# Fitting an antibody to a charged, helical site

How does an antibody grip a surface that offers long, positively charged side chains on one side and little more than backbone on the other? That is the problem posed by this site on an HTH araC/xylS-type domain-containing protein from Pseudomonas putida.

Target sequence: MSLSLQGRLSRSRERLVKRLILDRLASGIEVQALADACYLSRSHFSRAFKRSTGVAPQLWIQQQRIVRARKLLRGSDLSLSQIALECGFCDQAHFCRSFARAVGDTPLGWRAGS

Starting antibody Fv: VH: QVQLKQSDAELVKPGASVKISCKASGYNITKHKMHWVKQKPEQGLDWIGYIFPADGKIKYNEKFKDKVTLTADKSSSTASMHLNSLTSEDSAVYFCKRQKKNLYYWGQGTTLTVSS VL: DILMTQSHKFMSTSVGDRVSITCKASQDLADDVAWYQQKPGRSPKVLIYSASNRYTGVPDRFTGSGSGTDFTLTISNVQSEDLTDYFCQQYFSVLHTFGVGTKLELK

Predicted structure:
């Protein structure tokens, strides 16, 4: 019996909130809305999400934005400003800084290939 | 046809320096990263680093950052790797490679032997 | 650094057999894994890219599968020319890493 299982989101709640985050990355996601979808307080939701995924909801959302950007940079001809919007970054400058910090490469360099 | 042709095998003494070149043909080297890989006999592959000529960015594996310097010359379409302060641990085959999406190209390898 | 672990340095098989070589990553790589074959004295030859896509000209007896952290190269109907070295590579990070390799030998 593992202590890591206590206080987690149920499998169904975890799947639900991950799907909500991914569906709404571009439009924006409020942690309160995710908690409401699980019938949990914000603080309880955040703790349970972190126990289930290993990271707080805000960090997990930012990680998913970077994952989507990595794919769009190599799988499309979208401009950097379009990718910033598609991934939910407030502007291109914020996107470029966040991407470089997370990936260790500029968006231009990443798009050029592996 | 894309090709990566590397310089000939080298036999050098400890303490010397050597430059291994990789001449690219069939594409514009400024638009692609060029990677370098080390392989010692009967051992796996160690990634050394890459150079991206378009923006001049260079990334090194921390293990090699004090041993290796990567350069690229757009006019000759040649990427080069300079190794300094050679020891017997540097004896290996060195490869250049390019990788983008479904297109993978490797040089033929350059054997470096460091012997007293 | 992202570690790529091939659990078997050597594997024995017979011509005509089916063999699977595994590679485990120290973190989720999505599908950013390639598999290579290397014969003695030659450059590595890519067999599989993006975890499951067969490279142009590679026989269909070579199959890649897996995602995330667990990846498999399967060789069906092993041929004598297949008795050589195989390794995985991650390119999820800008800092590439390779598995140590698996030598496929005749039983």
């Amino acid at each position: 019996m593992s202590l890591s299982l206590q206080g987690r989101l149920s499998r169904s709640r975890e799947r639900l909130v991950k799907r909500l985050i991914l569906d709404r990355l571009a439009s924006g996601i409020e942690v309160q809305a995710l908690a409401d979808a699980c019938y949990l307080s914000r603080s309880h939701f955040s703790r349970a999400f972190k126990r289930s995924t290993g990271v707080a909801p805000q960090l997990w959302i930012q990680q998913q934005r970077i994952v989507r950007a990595r794919k769009l940079l190599r799988g499309s001809d979208l401009s950097l400003s379009q990718i910033a919007l598609e991934c939910g970054f407030c502007d291109q400058a914020h996107f470029c800084r966040s991407f470089a910090r997370a990936v260790g490469d500029t968006p231009l360099g990443w798009r050029a290939g592996s | 046809q894309v090709q990566l042709k590397q310089s000939d095998a080298e036999l050098v003494k400890p303490g010397a320096s050597v430059k291994i070149s990789c001449k690219a043909s069939g594409y514009n080297i400024t638009k692609h990263k060029m990677h370098w890989v080390k392989q010692k006999p009967e051992q796996g592959l160690d990634w050394i680093g890459y150079i991206f000529p378009a923006d001049g960015k260079i990334k090194y594996n921390e293990k090699f950052k004090d041993k290796v310097t990567l350069t690229a010359d757009k006019s000759s379409s040649t990427a080069s790797m300079h190794l300094n302060s050679l020891t017997s641990e540097d004896s290996a085959v060195y490869f250049c490679k390019r990788q983008k999406k479904n297109l993978y190209y490797w040089g033929q390898g350059t054997t470096l032997t460091v012997s007293s | 650094d992202i570690l790529m672990t091939q659990s078997h340095k050597f594997m024995s098989t017979s011509v005509g057999d089916r063999v699977s070589i595994t590679c485990k990553a120290s973190q989720d790589l999505a599908d950013d894994v390639a598999w290579y074959q290397q014969k003695p004295g030659r450059s590595p030859k890519v067999l599989i890219y993006s975890a499951s896509n067969r490279y142009t000209g590679v026989p269909d007896r070579f199959t890649g599968s897996g995602s995330g952290t667990d990846f498999t190269l399967t060789i069906s109907n092993v041929q004598s020319e297949d008795l050589t070295d195989y390794f995985c590579q991650q390119y999820f990070s800008v800092l590439h890493t390779f598995g140590v390799g698996t030598k496929l030998e005749l039983k």

All structures and binding effects here are computed, not measured. Numbering is sequential along each chain, and antibody residues always carry a VH or VL label.

Initially, VL Asp32 and VL Phe92 meet the target's Arg70, while VH Lys33 pairs with Asp105 and hydrogen-bonds to backbone near the target's C terminus. Each variant is built on the baseline, the best design so far, and its swaps are kept only if predicted binding improves.

## The rim around Arg70 and Ala112

Once VH F52Y, VL F92W and VL V94I are made, the predicted interaction is undermined. In the baseline, VH Phe52 rests on Gly109 and Ala112, VL Phe92 on Arg70, and VL Val94 on Asp105 and Trp110. Each swap adds bulk, but the variant cannot be placed reliably, so crowding is only a guess.

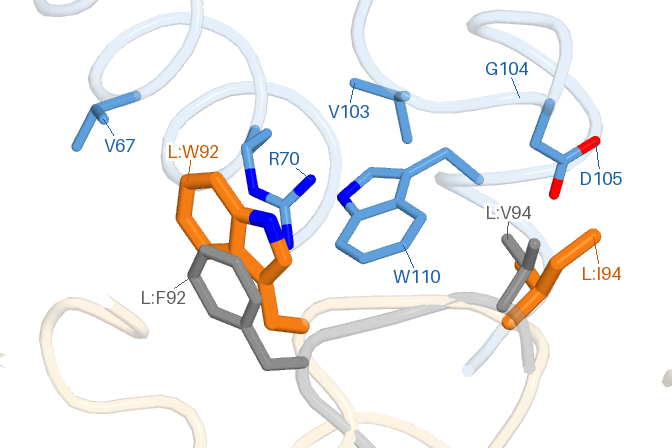
VL V94I and VL F92W near Arg70, Asp105 and Trp110, with old side chains gray, new ones orange and target residues blue. Throughout, dashed lines are the polar contacts of just the one model drawn; only those that persist from model to model count as bonds in the text.

The computed effect of VH Y50W, VH F52L and VL F92L, judged against the baseline, is a large reduction in binding. The leucines replace rings that lay against Gly109, Ala112 and Arg70, while VH Tyr50 only grazed Asp105. Lost packing may matter, though no dependable structure emerges.

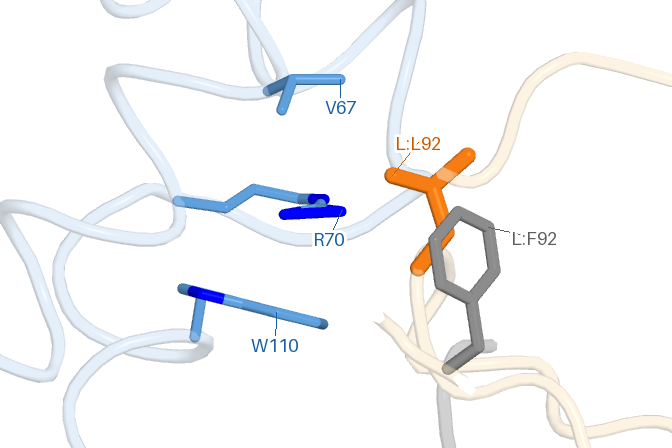
VL F92L beside the target's Val67, Arg70 and Trp110.

In the VH H35R, VH F52Y and VL F92D variant, predicted recognition is poorer than in the baseline. It gives up the histidine that hydrogen-bonded to the Ser114 backbone and the ring against Arg70. Aspartate could in principle pair with that arginine, but the binding geometry is unresolved.

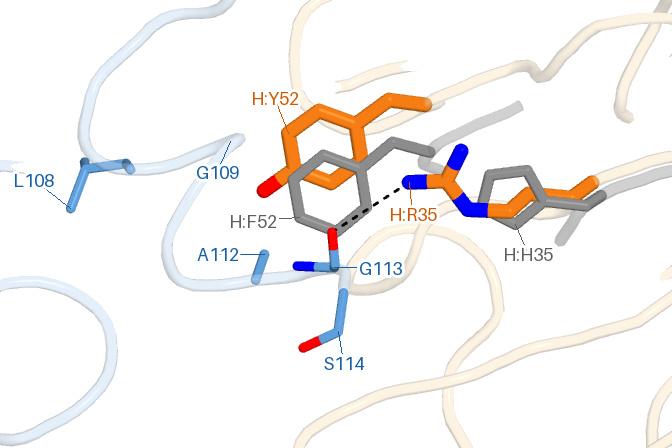
VH F52Y and VH H35R near the target's Gly109, Ala112 and Ser114.

If VH H32F, VH Q99R and VL F92W are engineered in, the target is expected to find the antibody a tighter partner. VH Phe32 packs against Ala112, which histidine only brushed. VL Trp92 keeps the packing and backbone hydrogen bond with Arg70, and its larger ring also reaches Val67. VH Arg99 trades Ser114 contacts for packing against Arg74, despite their like charges. Added nonpolar contact plausibly helps, and all three swaps enter the baseline.

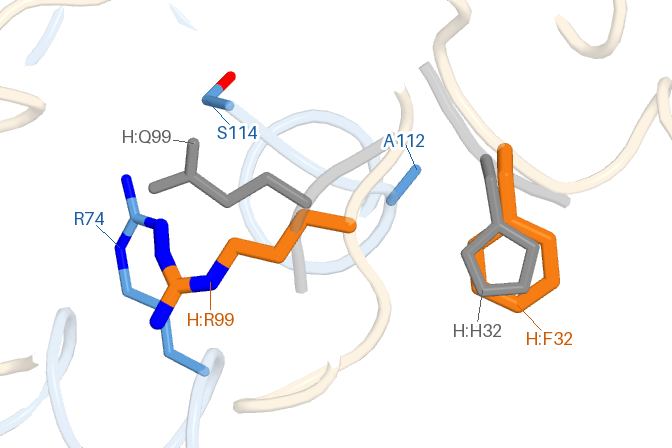
VH Q99R and VH H32F near the target's Arg74, Ala112 and Ser114, with the old binder laid onto the new pose.

## The loops facing Lys71 and Arg74

By the model's reckoning, the VH R99L, VH N102V and VL A30E variant is a much weaker binder than the baseline. Of the replaced residues, only VH Arg99 made substantial contact, with Arg74. Its loss is a suspect, but there is no trustworthy complex to inspect.

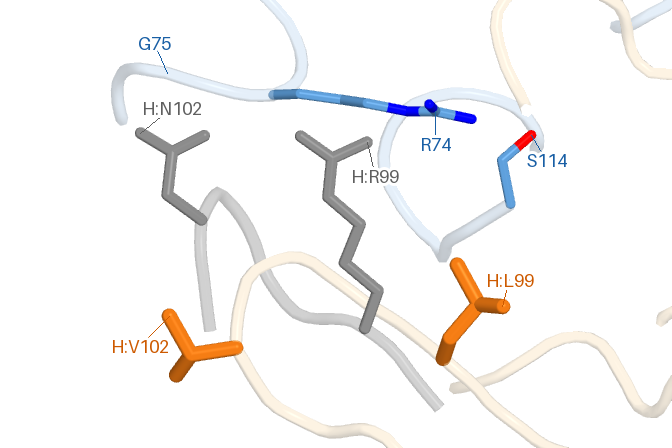
VH R99L and VH N102V near the target's Arg74 and Gly75.

Due to VH F52S, VH K101E and VL D32W, the modelled interaction is severely undermined. VH Lys101 formed a salt bridge with Asp77, and VL Asp32 another with Arg70. Reversing one charge and erasing the other probably spoils the electrostatic match, though the variant's placement is uncertain.

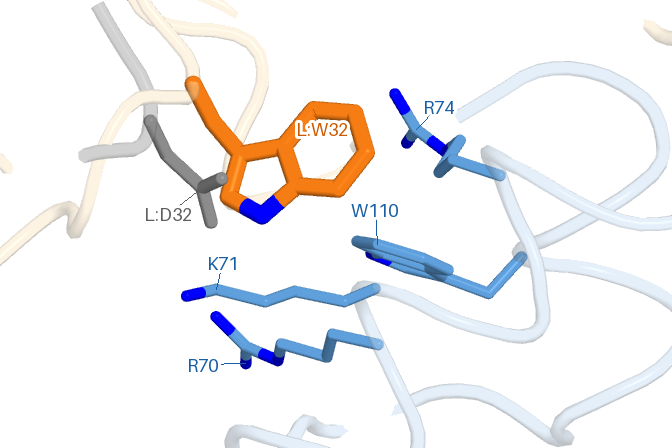
VL D32W among the target's Arg70, Lys71 and Arg74.

Once VL A30S and VL Y91T are made, the predicted interaction is strengthened. Where alanine skimmed Val67, serine's hydroxyl now hydrogen-bonds to Lys71. At VL position 91, tyrosine's packing against Arg74 gives way to a backbone hydrogen bond, perhaps because threonine leaves the arginine more room. Both swaps are carried forward.

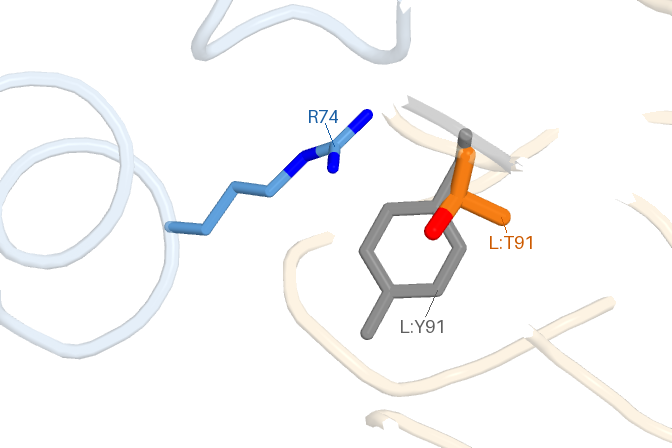
VL Y91T beside the target's Arg74.

The predicted effect of VH R99S, VH K101R and VL S93G is a large reduction in binding. VH Arg101 preserves the Asp77 salt bridge, and VL position 93 stays peripheral. VH Ser99, however, leaves Arg74 for the Ser114 backbone, while VH Phe32 and VH Lys33 lose contacts with Ala112, suggesting a disturbance that spreads between loops.

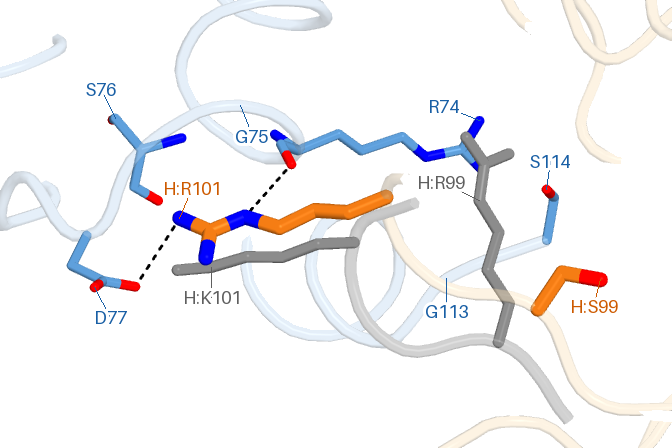
VH K101R and VH R99S near the target's Arg74, Asp77 and Ser114.

## The edges of the site and its C-terminal stretch

In the VH F32N, VH D55L and VL W92F variant, computed recognition is poorer than in the baseline. VH Asn32 exchanges packing against Ala112 for a hydrogen bond to its backbone, and VH Leu55 finds a new contact with Leu108. These apparently fail to repay the lost aromatic surface, including the reach of VL Trp92 to Val67.

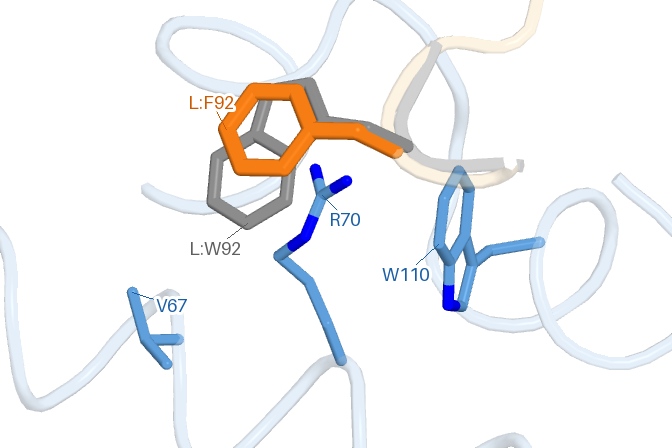
VL W92F beside the target's Val67 and Arg70.

With VH Y50Q, VH K101G and VL S30N engineered in, the target is predicted to find a tighter partner. VL Asn30 keeps the Lys71 hydrogen bond, and VH position 50 remains marginal. Glycine surrenders the Asp77 salt bridge and packing against Arg74. Elsewhere, packing grows at Ala112 and Ser114 while contacts with Gly109 thin. These changes do not clearly explain the gain, but all three swaps join the baseline.

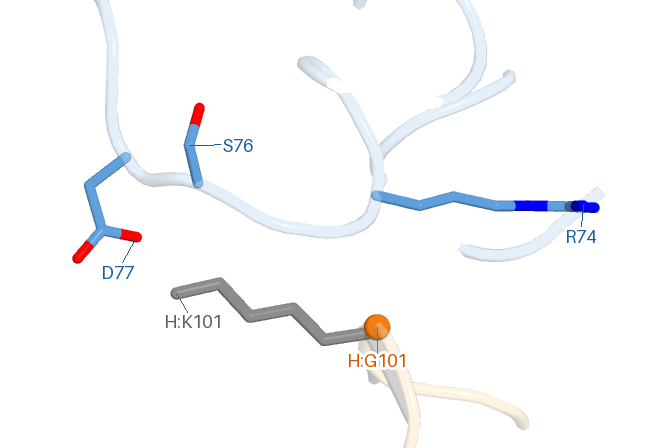
VH K101G near the target's Arg74 and Asp77.

By the model's reckoning, the VH F32W and VH K33E variant binds far more weakly than the baseline. VH Phe32 lay against Ala112, while VH Lys33 paired with Asp105 and hydrogen-bonded to Ala112 and Ser114. Glutamate would likely repel Asp105, although no convincing arrangement is found to confirm it.

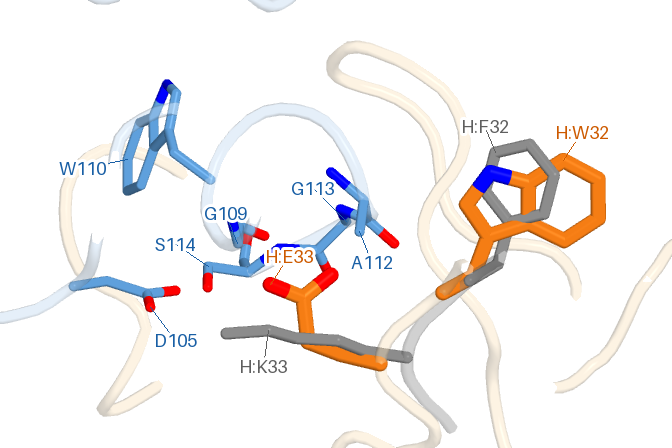
VH K33E and VH F32W near the target's Asp105, Ala112 and Ser114, with the variant laid onto the earlier design's pose.

## The third VL loop and the Ala112 patch

Due to VH K31L, VL T91I and VL W92Y, the predicted interaction is undermined. VH position 31 still hardly meets Ala112, and VL Ile91 keeps the backbone hydrogen bond to Arg74 while adding packing. VL Tyr92 holds Arg70 but falls short of Val67, a plausible source of the loss.

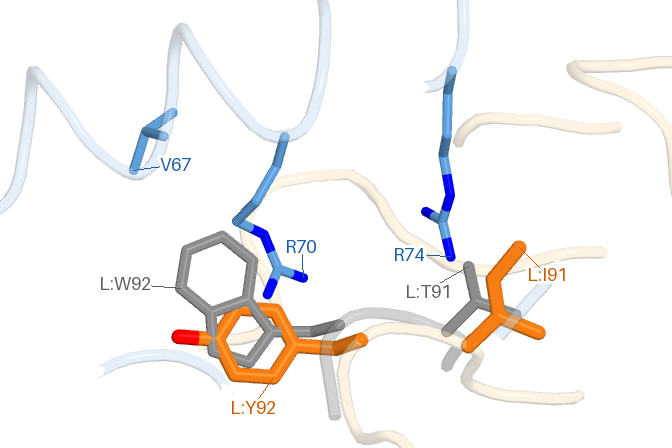
VL W92Y and VL T91I beside the target's Val67, Arg70 and Arg74.

Once VH Q50Y, VL T91Y and VL H96Y are made, the modelled interaction is greatly weakened. VH Tyr50 only skims Asp105, and VL Tyr96 gains packing and a hydrogen bond at Ser114. But VL Tyr91 leans on Arg74 without the backbone bond, and VH Arg99 no longer packs there. The added rings may overfill this region.

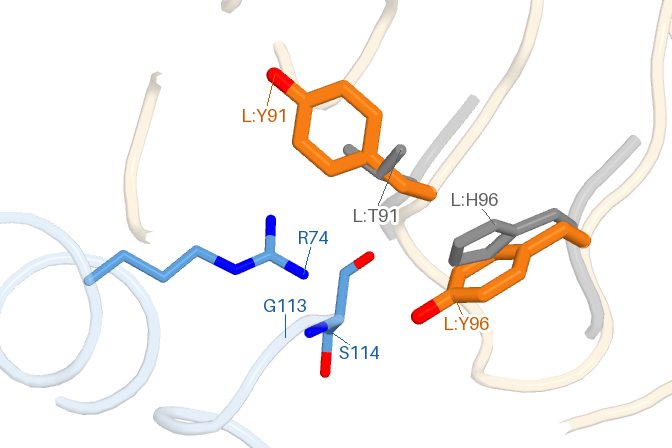
VL T91Y and VL H96Y near the target's Arg74 and Ser114.

The computed effect of VH F32Y and VH F52A, judged against the baseline, is roughly neutral. Tyrosine maintains ring packing against Ala112, whereas alanine loses touch with the target. The VH Phe52 ring thus seems dispensable in this setting, though neither swap is kept.

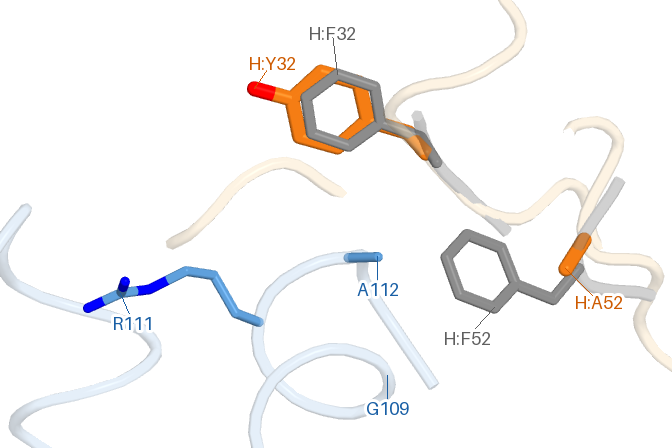
VH F32Y and VH F52A near the target's Gly109 and Ala112.

In the VH F32D, VH F52S and VL W92Y variant, predicted recognition is far poorer than in the baseline. Both rings that covered Ala112 are now gone, as is the contact with Val67. Stripping nonpolar packing from both sides of the site probably explains the drop.

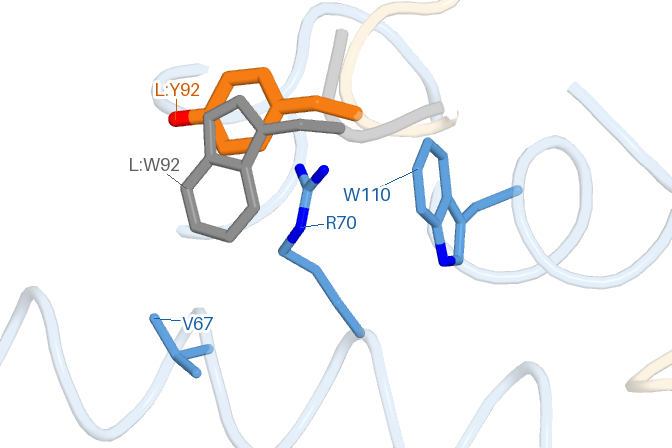
VL W92Y beside the target's Val67 and Arg70.

## Between Arg74 and Gly113

If VH K31V, VH R99L and VL T91E are introduced, the target is expected to find a looser partner. VH Val31 stays on the fringe, and VH Leu99 packs against Gly113 instead of Arg74. VL Glu91 retains the backbone hydrogen bond to Arg74 but forms no salt bridge, so its charge appears to earn little.

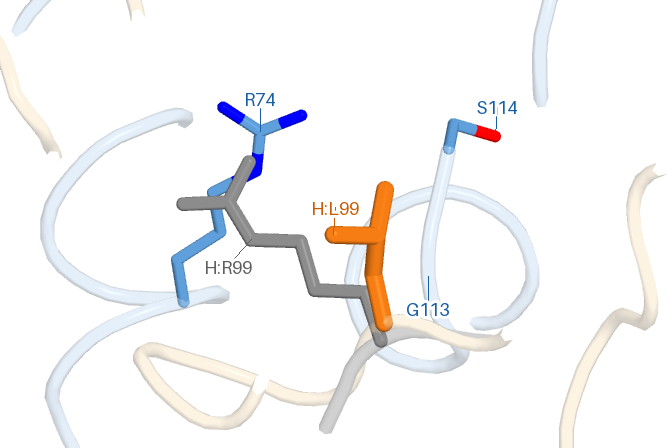
VH R99L near the target's Arg74 and Gly113.

By the model's reckoning, the VH R99D and VH G101A variant is a far weaker binder. Aspartate looks like a natural partner for Arg74, yet it hydrogen-bonds to Ser114 instead. Alanine, like glycine, merely brushes Arg74. The first VH loop also loses contacts from Ala112 to Ser114, which may compound the damage.

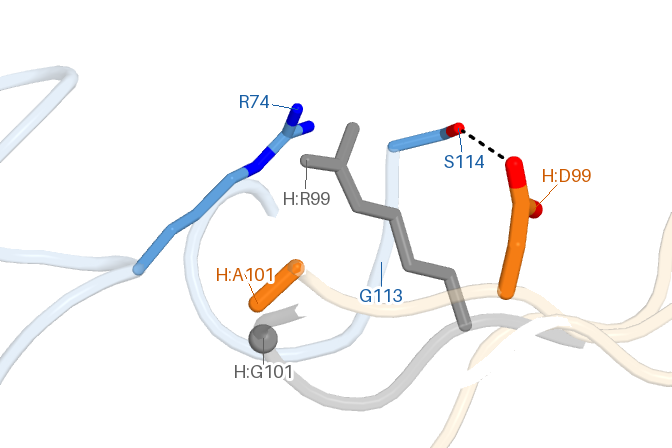
VH R99D and VH G101A near the target's Arg74 and Ser114.

Due to VH K31L, VH R99Y and VL H96R, the computed interaction is undermined. VH Leu31 remains peripheral, while VH Tyr99 hydrogen-bonds to Arg74 and packs against it and Gly113. VL Arg96 bonds to the Ser114 backbone but brings its own positive charge near Arg74. Packing lost by VH Phe32 and VH His35 may outweigh the new contacts.

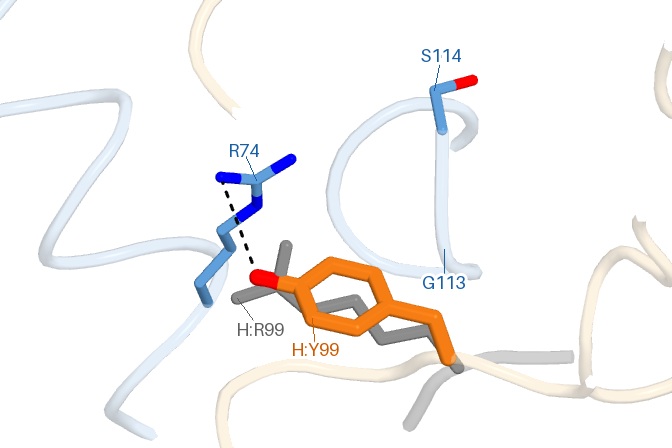
VH R99Y near the target's Arg74 and Gly113.

## The interface as a whole

The best design carries VH H32F, Y50Q, Q99R and K101G with VL A30N, Y91T and F92W. It is predicted to bind far better than the starting antibody, through a confidently modelled interface.

Final sequence: VH: QVQLKQSDAELVKPGASVKISCKASGYNITKFKMHWVKQKPEQGLDWIGQIFPADGKIKYNEKFKDKVTLTADKSSSTASMHLNSLTSEDSAVYFCKRRKGNLYYWGQGTTLTVSS VL: DILMTQSHKFMSTSVGDRVSITCKASQDLNDDVAWYQQKPGRSPKVLIYSASNRYTGVPDRFTGSGSGTDFTLTISNVQSEDLTDYFCQQTWSVLHTFGVGTKLELK

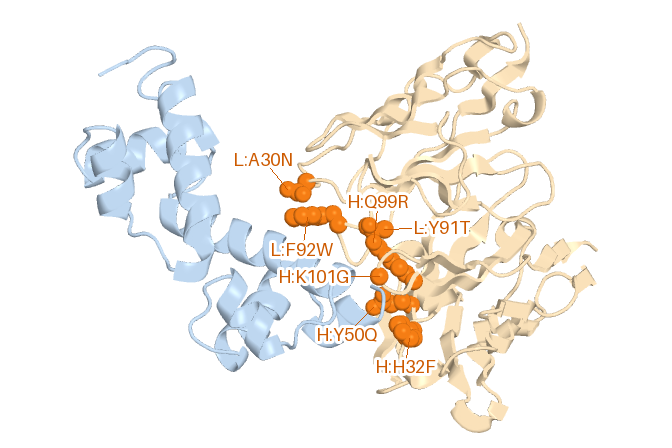
The final complex, with the target pale blue, the binder pale orange and side chains that differ from the start as orange spheres.

Because swaps always came in groups, preferences at single positions are inferences. Along the target's basic helix, the predictions favor polar and acidic partners: VL Asn30 and VL Asp31 for Lys71, and VL Asp32 with a compact VL Thr91 for Arg74. They also favor VL Trp92, which spans Val67 and Arg70, although it does not improve every combination. Arginine is preferred at VH position 99 despite facing Arg74, as every variant replacing it fares worse.

Along the C-terminal stretch, the predictions favor VH Lys33 for Asp105, VH His35 for the Gly113 backbone, nonpolar VL Val94 against Trp110, and phenylalanine or tyrosine at VH position 32 over Ala112. They disfavor combinations that make VH position 33 acidic, remove both rings from Ala112, or put bulkier side chains at VL positions 91 and 96.